The target was a UPF0506 domain-containing protein from Strongyloides, possibly just one domain of it.

Target sequence: MITLFLLASITIVNSKRYCGSQLKNFVAKTCGFAGEPTPCLKNNAENDLDELCCKNSCTINDVKRECCWTKSCLDRCYPGKKYNSGQVW

The starting design was a helical minibinder of 92 residues: SEKERKKATKAAVDIIRDALGTAIDIVKQMKESGKLDLALLKAAKTTQKISKKFIKEALKIDPKNEEYESYLNEAKQSIKKTNKLIKQAENN

Folding the sequences together gives this model.
């Protein structure tokens, strides 16, 4: 429990504003996957992140919640690649 | 109610997922740099194991939740990767 709280508090402190290409780069770095040129995101993530990160400010954890590594998402984003659910390594 | 229990579970899982993601990022940074810190690797592994246990409990409450399944697999993979780096750090 102590380790979880310490790590979570570090991520909370790093709120920043990201717009346009800065937001695209932040999302690509945060949700980056297995050498793929594009990240796999939840539906409508780009609009939701523009509202949250550009019109306001957001943390890396806010962006991570829009990364989608479920089997349904990975099959949609990367058809034929046969990635496993939760594959982030 | 079941709906309220699932809502409370999701709120708790969001917090756990933030911590899990941080622990994974720390381990990835050490792997990328080659500068392994044994104590930090063990702390990240502890966080990953606690997260895994909590997500397993969340799946008991919401067994068909694809996100919880992906988080569980993420935790399992990260524990395996972190163990390999711990062995490397112990040999250096």
């Amino acid at each position: 429990m102590i380790t979880l709280f310490l790590l979570a508090s570090i991520t909370i402190v790093n709120s920043k504003r990201y717009c346009g290409s800065q937001l695209k780069n932040f999302v690509a770095k945060t949700c980056g996957f297995a050498g793929e040129p594009t990240p796999c995101l939840k539906n409508n993530a780009e609009n939701d992140l523009d509202e949250l990160c550009c019109k306001n400010s957001c943390t890396i954890n806010d962006v991570k919640r829009e990364c989608c590594w479920t089997k349904s998402c990975l099959d949609r984003c990367y058809p034929g690649k046969k990635y496993n659910s939760g594959q982030v390594w | 109610s079941e709906k309220e229990r699932k809502k409370a579970t999701k709120a708790a899982v969001d917090i756990i997922r933030d911590a899990l993601g941080t622990a994974i990022d720390i381990v990835k940074q050490m792997k990328e740099s080659g500068k392994l810190d044994l104590a930090l690797l063990k702390a990240a592994k502890t966080t990953q194991k606690i997260s895994k246990k909590f997500i397993k409990e969340a799946l008991k409450i919401d067994p068909k939740n694809e996100e919880y399944e992906s988080y569980l697999n993420e935790a399992k993979q990260s524990i395996k990767k972190t163990n390999k780096l711990i062995k490397q750090a112990e040999n250096n």

The site ran from the target's greasy N-terminal stretch (L4, L7), across a basic helical face (N61, K64, R65) and the loop residues K42, W69 and T70, to a tail ending in W89. Binder helices 1 and 3 made most of the contacts. Every structure and binding outcome here was computed, and none was measured. Mutations refer to binder residues, and each mutant was compared with the working design, the best one up to that point.

With D14->E and Q77->S introduced, the predicted verdict for binding was essentially no change. Position 14 grazed target R65 either way. The shorter serine gave up a hydrogen bond to the backbone of target G86, but binder N73 and E74 picked up contacts there, perhaps compensating. Neither mutation was kept.

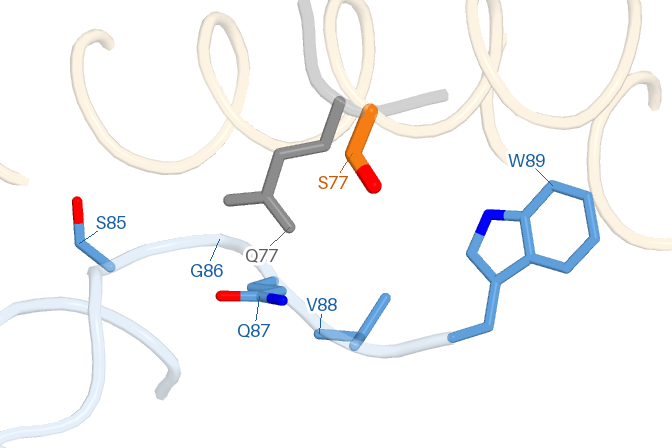
Q77->S beside target S85 to W89, with the old side chain gray, the new one orange and target residues blue. Throughout, dashed lines are the polar contacts of just the one model drawn; the text counts only contacts that most of the models share.

Following E74->Q, predicted binding was enhanced. This helix 3 glutamate had rested against target V88, and the glutamine reached G86 as well. A neutral amide is cheaper to shield from water than a carboxylate, which plausibly suited this uncharged stretch of the tail. The mutant became the working design.

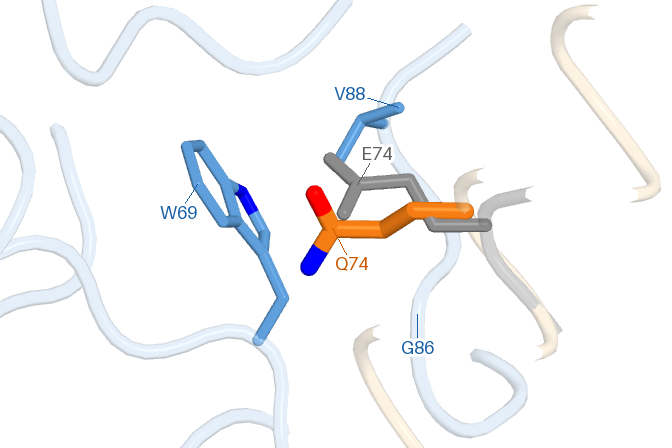
E74->Q with target W69, G86 and V88.

For D18->Q with K28->V, the computed outlook was negative. In helix 1, Q18 still lay against target N61 but lost the salt bridge to R65. V28 stayed on target W89 but could not supply lysine's hydrogen bond to the V88 backbone. Either loss could have mattered, and a new bridge from binder D14 to R65 evidently did not make up the difference.

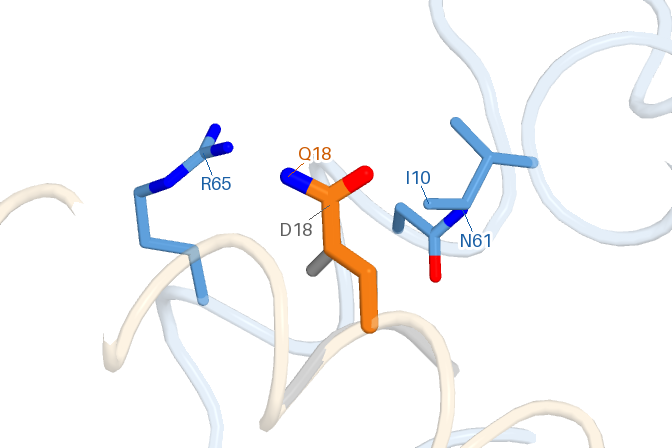
D18->Q with target I10, N61 and R65.

In the variant carrying D18->P, E67->K and K81->M, modelled binding was far weaker than in the working design. Proline, a poor fit within a helix, exchanged target N61 and R65 for I10. K67 turned a salt bridge with target K42 into a meeting of like charges, while M81 remained on W89. The broken charge pairs were likely culprits, though their shares could not be separated.

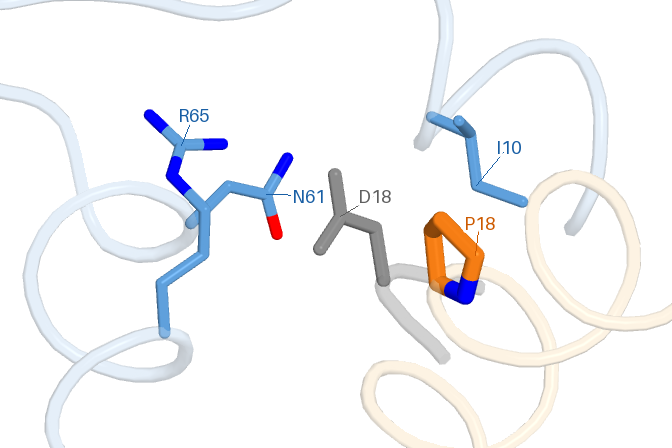
D18->P with target I10, N61 and R65.

I24->L rendered the binder much less potent in the prediction. Leucine still touched target W89, but the pose shifted, binder K28 left that ring, and binder N73 lost its hydrogen bond to the target S85 backbone. The two side chains differ only in branching, so shape seemed to matter at this helix 1 position.

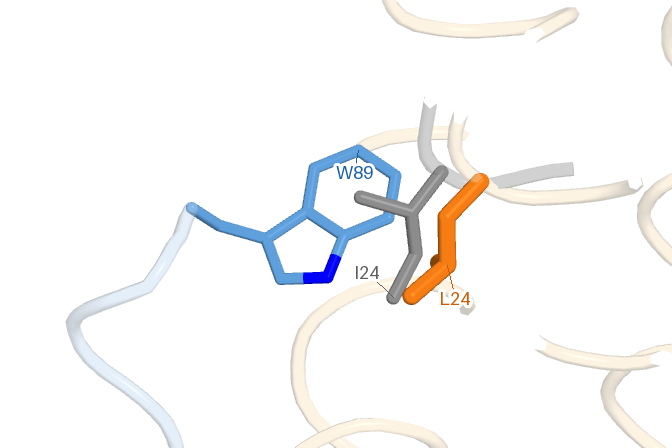
I24->L with target W89.

When E67->D was introduced, the computed verdict was impairment. The helix 3 glutamate had formed a salt bridge with target K42, whereas aspartate merely brushed T70. The charge was the same, but a side chain one carbon shorter apparently could not deliver it.

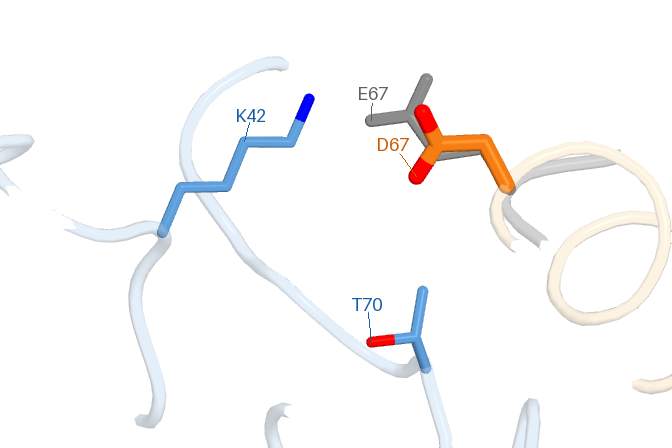
E67->D with target K42 and T70.

Following G21->D and Q74->E, predicted binding was sharply reduced. D21 kept the backbone hydrogen bond to target K64 and added side-chain contact, and E74 touched target W69 as well as G86 and V88. However, the pose moved and binder K28 lost its bond to the V88 backbone. Undoing the earlier gain at 74 probably contributed, as might crowding another acid between binder D18 and D25.

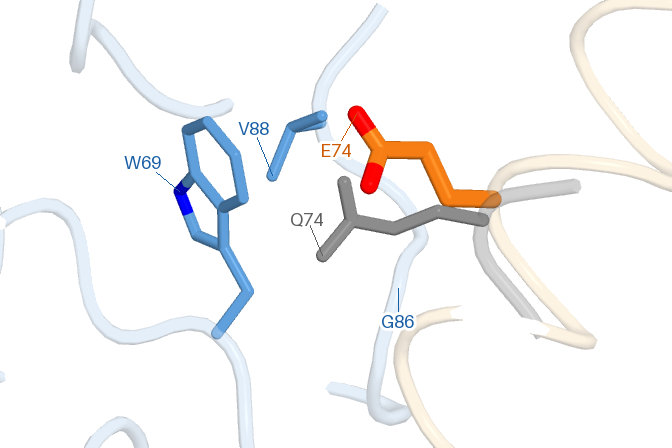
Q74->E with target W69, G86 and V88.

The modelled outlook for T22->Y with S70->Q was unfavorable. Position 22 hardly reached target K64 in either form. In helix 3, S70 had hydrogen-bonded to the target W69 backbone and leaned on T70, and glutamine extended these interactions and added a backbone bond to S85. The richer contacts did not explain the decline.

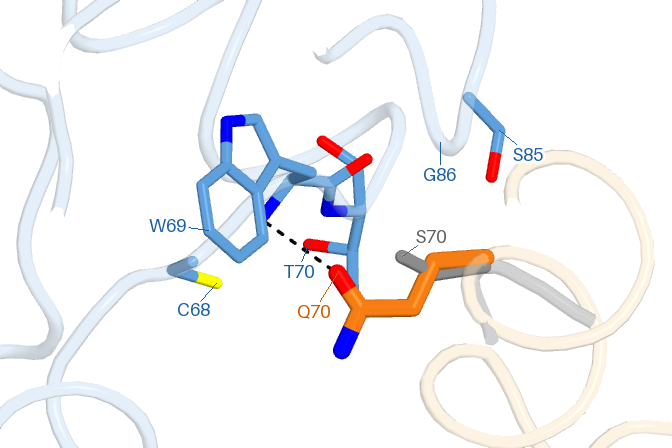
S70->Q with target C68, W69, T70, S85 and G86.

In the T9->I, Q77->S and K81->F variant, binding was predicted to be weaker. Position 9 stayed clear of the target, and F81 lay on target W89 as lysine had. In the working design, Q77 hydrogen-bonded to the backbones of target G86, V88 and W89, a network that serine lost. This might explain why Q77->S accompanied a decline here but not earlier, when there was less to lose.

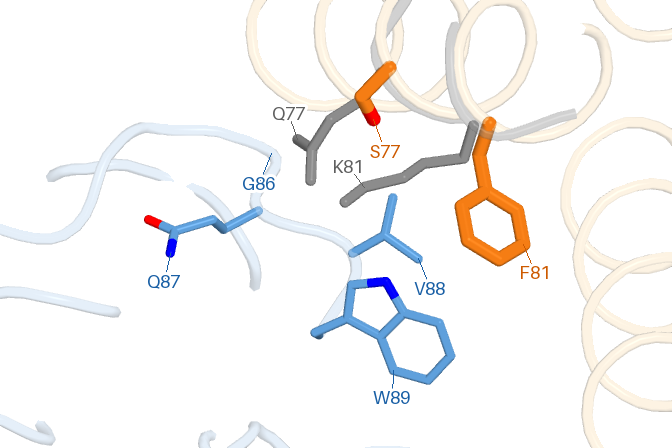
Q77->S and K81->F with target G86 to W89.

K31->Y with E69->D made the binder far less potent by computation. Tyrosine settled against target W89, which lysine had only skimmed, while position 69 remained marginal to target S85. Binder K28 lost its hydrogen bond to the V88 backbone, so the new ring may have disturbed the tail, although the size of the drop was not obvious from the contacts.

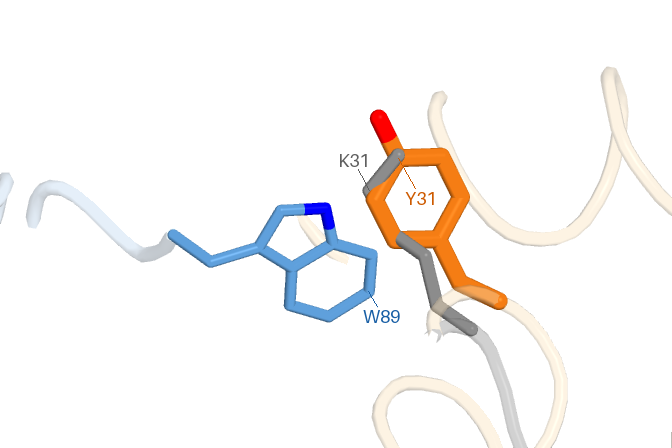
K31->Y with target W89.

With N73->G in place, the predicted verdict was a loss of binding strength. Asparagine had hydrogen-bonded to the target S85 backbone, and glycine scarcely met S85 or G86. Removing the side chain probably cost both that contact and some stability in helix 3, since glycine favors helices poorly.

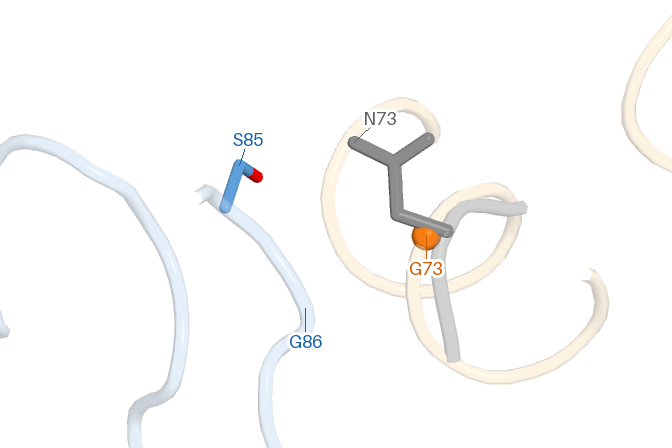
N73->G with target S85 and G86.

After E69->K, Q77->N and K81->W, modelled binding fell steeply. Position 69 still only grazed target S85, and W81 stayed on W89. Asparagine, shorter than glutamine, lost the hydrogen bonds to the tail backbone. The pose also shifted and binder E66 lost its bond to target S72, so the damage seemed to spread along helix 3.

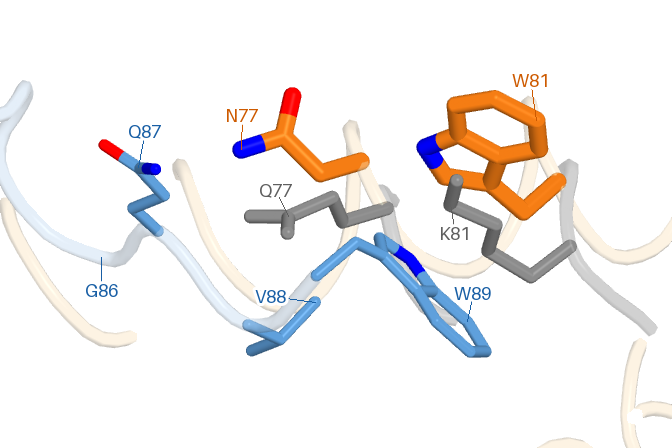
Q77->N and K81->W with target G86 to W89.

For G21->W with A44->S, the predicted outlook was positive. Glycine had offered only a backbone hydrogen bond to target K64, whereas tryptophan lay across N61, K64, R65 and W69 in a shifted pose. An indole ring suits the long stems and positive charges of lysine and arginine. Position 44 in helix 2 made no lasting contact, making W21 the likelier, though unisolated, cause. Both mutations entered the working design.

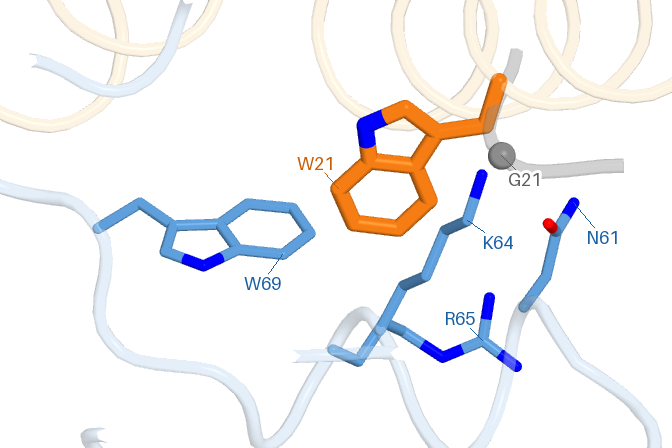
G21->W with target N61, K64, R65 and W69.

In the I24->L and K81->E variant, computed binding was weaker than in this new working design. Both positions still touched target W89, so the contacts offered little explanation. The result agreed with the earlier setback for leucine alone, and the effect of reversing the charge at 81 remained unresolved.

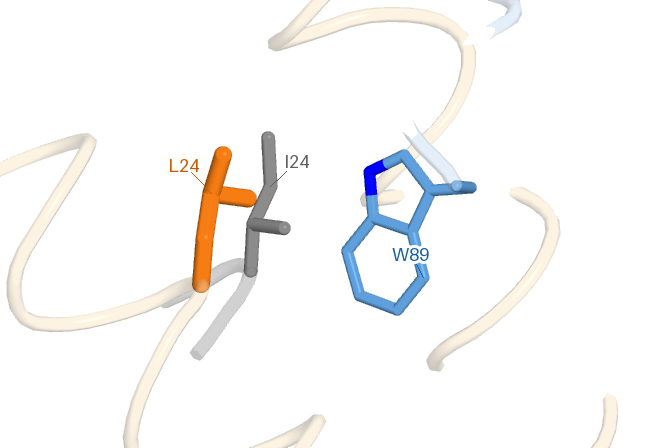
I24->L with target W89.

I16->F left the binder about equally potent in the prediction. Neither side chain at this helix 1 position made steady contact with the target, so the larger ring presumably had nothing to add. Isoleucine was retained.

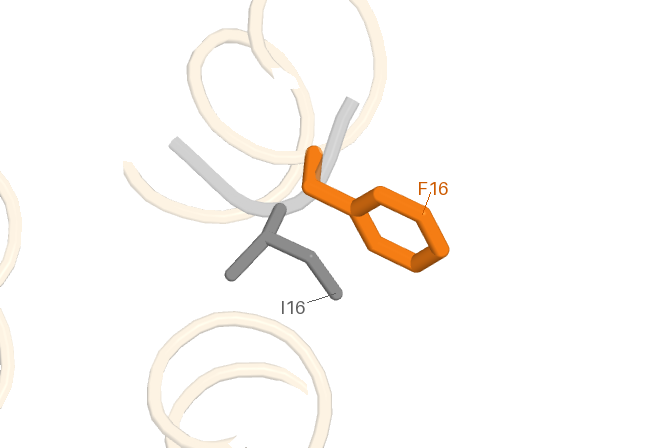
I16->F, with no target residue near enough to be drawn.

Once K31->A, I61->V and N73->T were introduced, the predicted verdict was improvement. Alanine removed a glancing contact with target W89, and binder position 61 stayed off the interface. In the working design's shifted pose, N73 had only skimmed target N84 to G86, and threonine now sat against N84. That fit may have helped, but no mutation was tested alone. All three were carried forward.

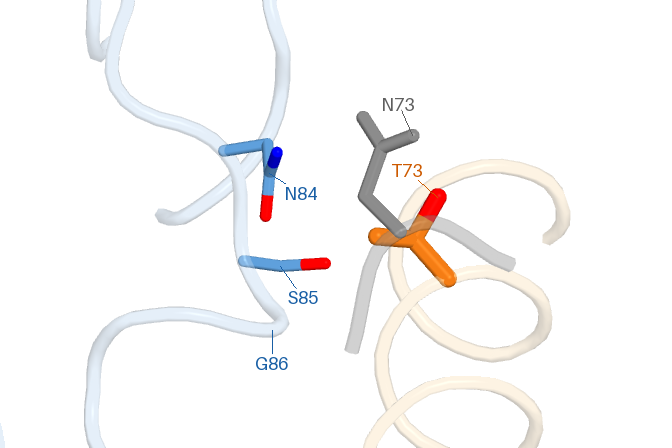
N73->T with target N84, S85 and G86.

Following A43->M and K81->F, predicted binding was reduced. Position 43 barely reached target T3 either way, and F81 stayed on W89. Elsewhere, binder V27 left W89, T73 moved from N84 to G86, and E66 lost its bond to the target K71 backbone. The aromatic ring may have unsettled the neighboring contacts.

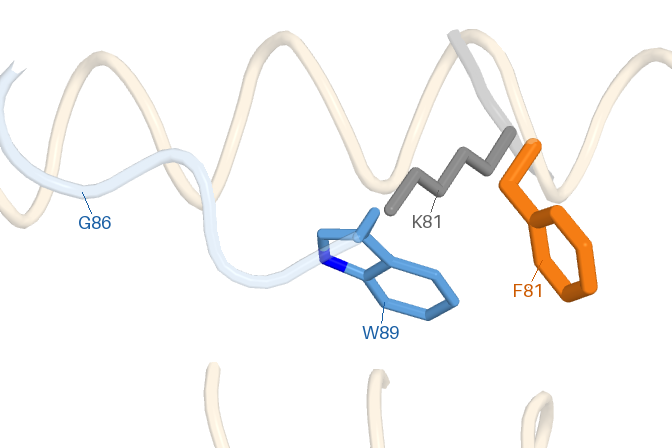
K81->F with target G86 and W89.

The best design therefore combined G21->W, K31->A, A44->S, I61->V, N73->T and E74->Q. It had a confidently modelled interface and was predicted to bind far better than the start.

Final sequence: SEKERKKATKAAVDIIRDALWTAIDIVKQMAESGKLDLALLKASKTTQKISKKFIKEALKVDPKNEEYESYLTQAKQSIKKTNKLIKQAENN

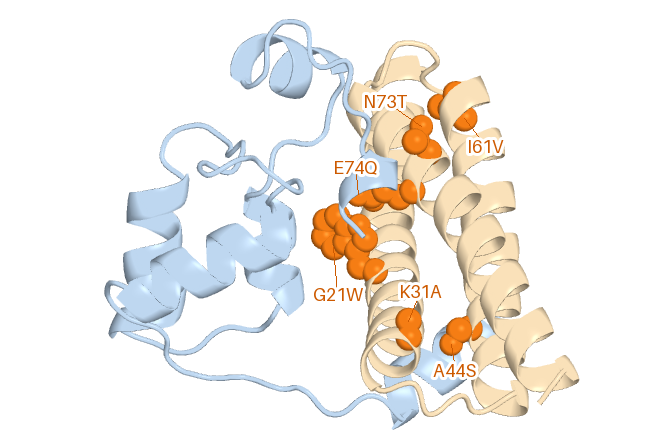
The final complex, with the target pale blue, the binder pale orange and side chains that differ from the start as orange spheres.

Overall, the predictions favored a large aromatic at binder position 21, spread over target N61, K64, R65 and W69. They favored acids able to reach the target's basic residues: D18 for R65, E67 for K42 and, though it was never varied, D25 for K64. Along the target's tail they favored neutral polar side chains, namely Q74, T73 and, less certainly, Q77. Target W89 was best accommodated by binder I24, with V27, S78 and K81 around it. Binder E66 on the target's T70 to S72 stretch and T47 on L7 completed the interface, both untested.

The changes to avoid were shortening E67, restoring the charge at 74, and placing leucine at 24 or glycine at 73. Removing the acid at 18, reversing the charge at 67, replacing K81 or putting an aromatic at 31 also went with weaker predicted binding, although only ever alongside other mutations.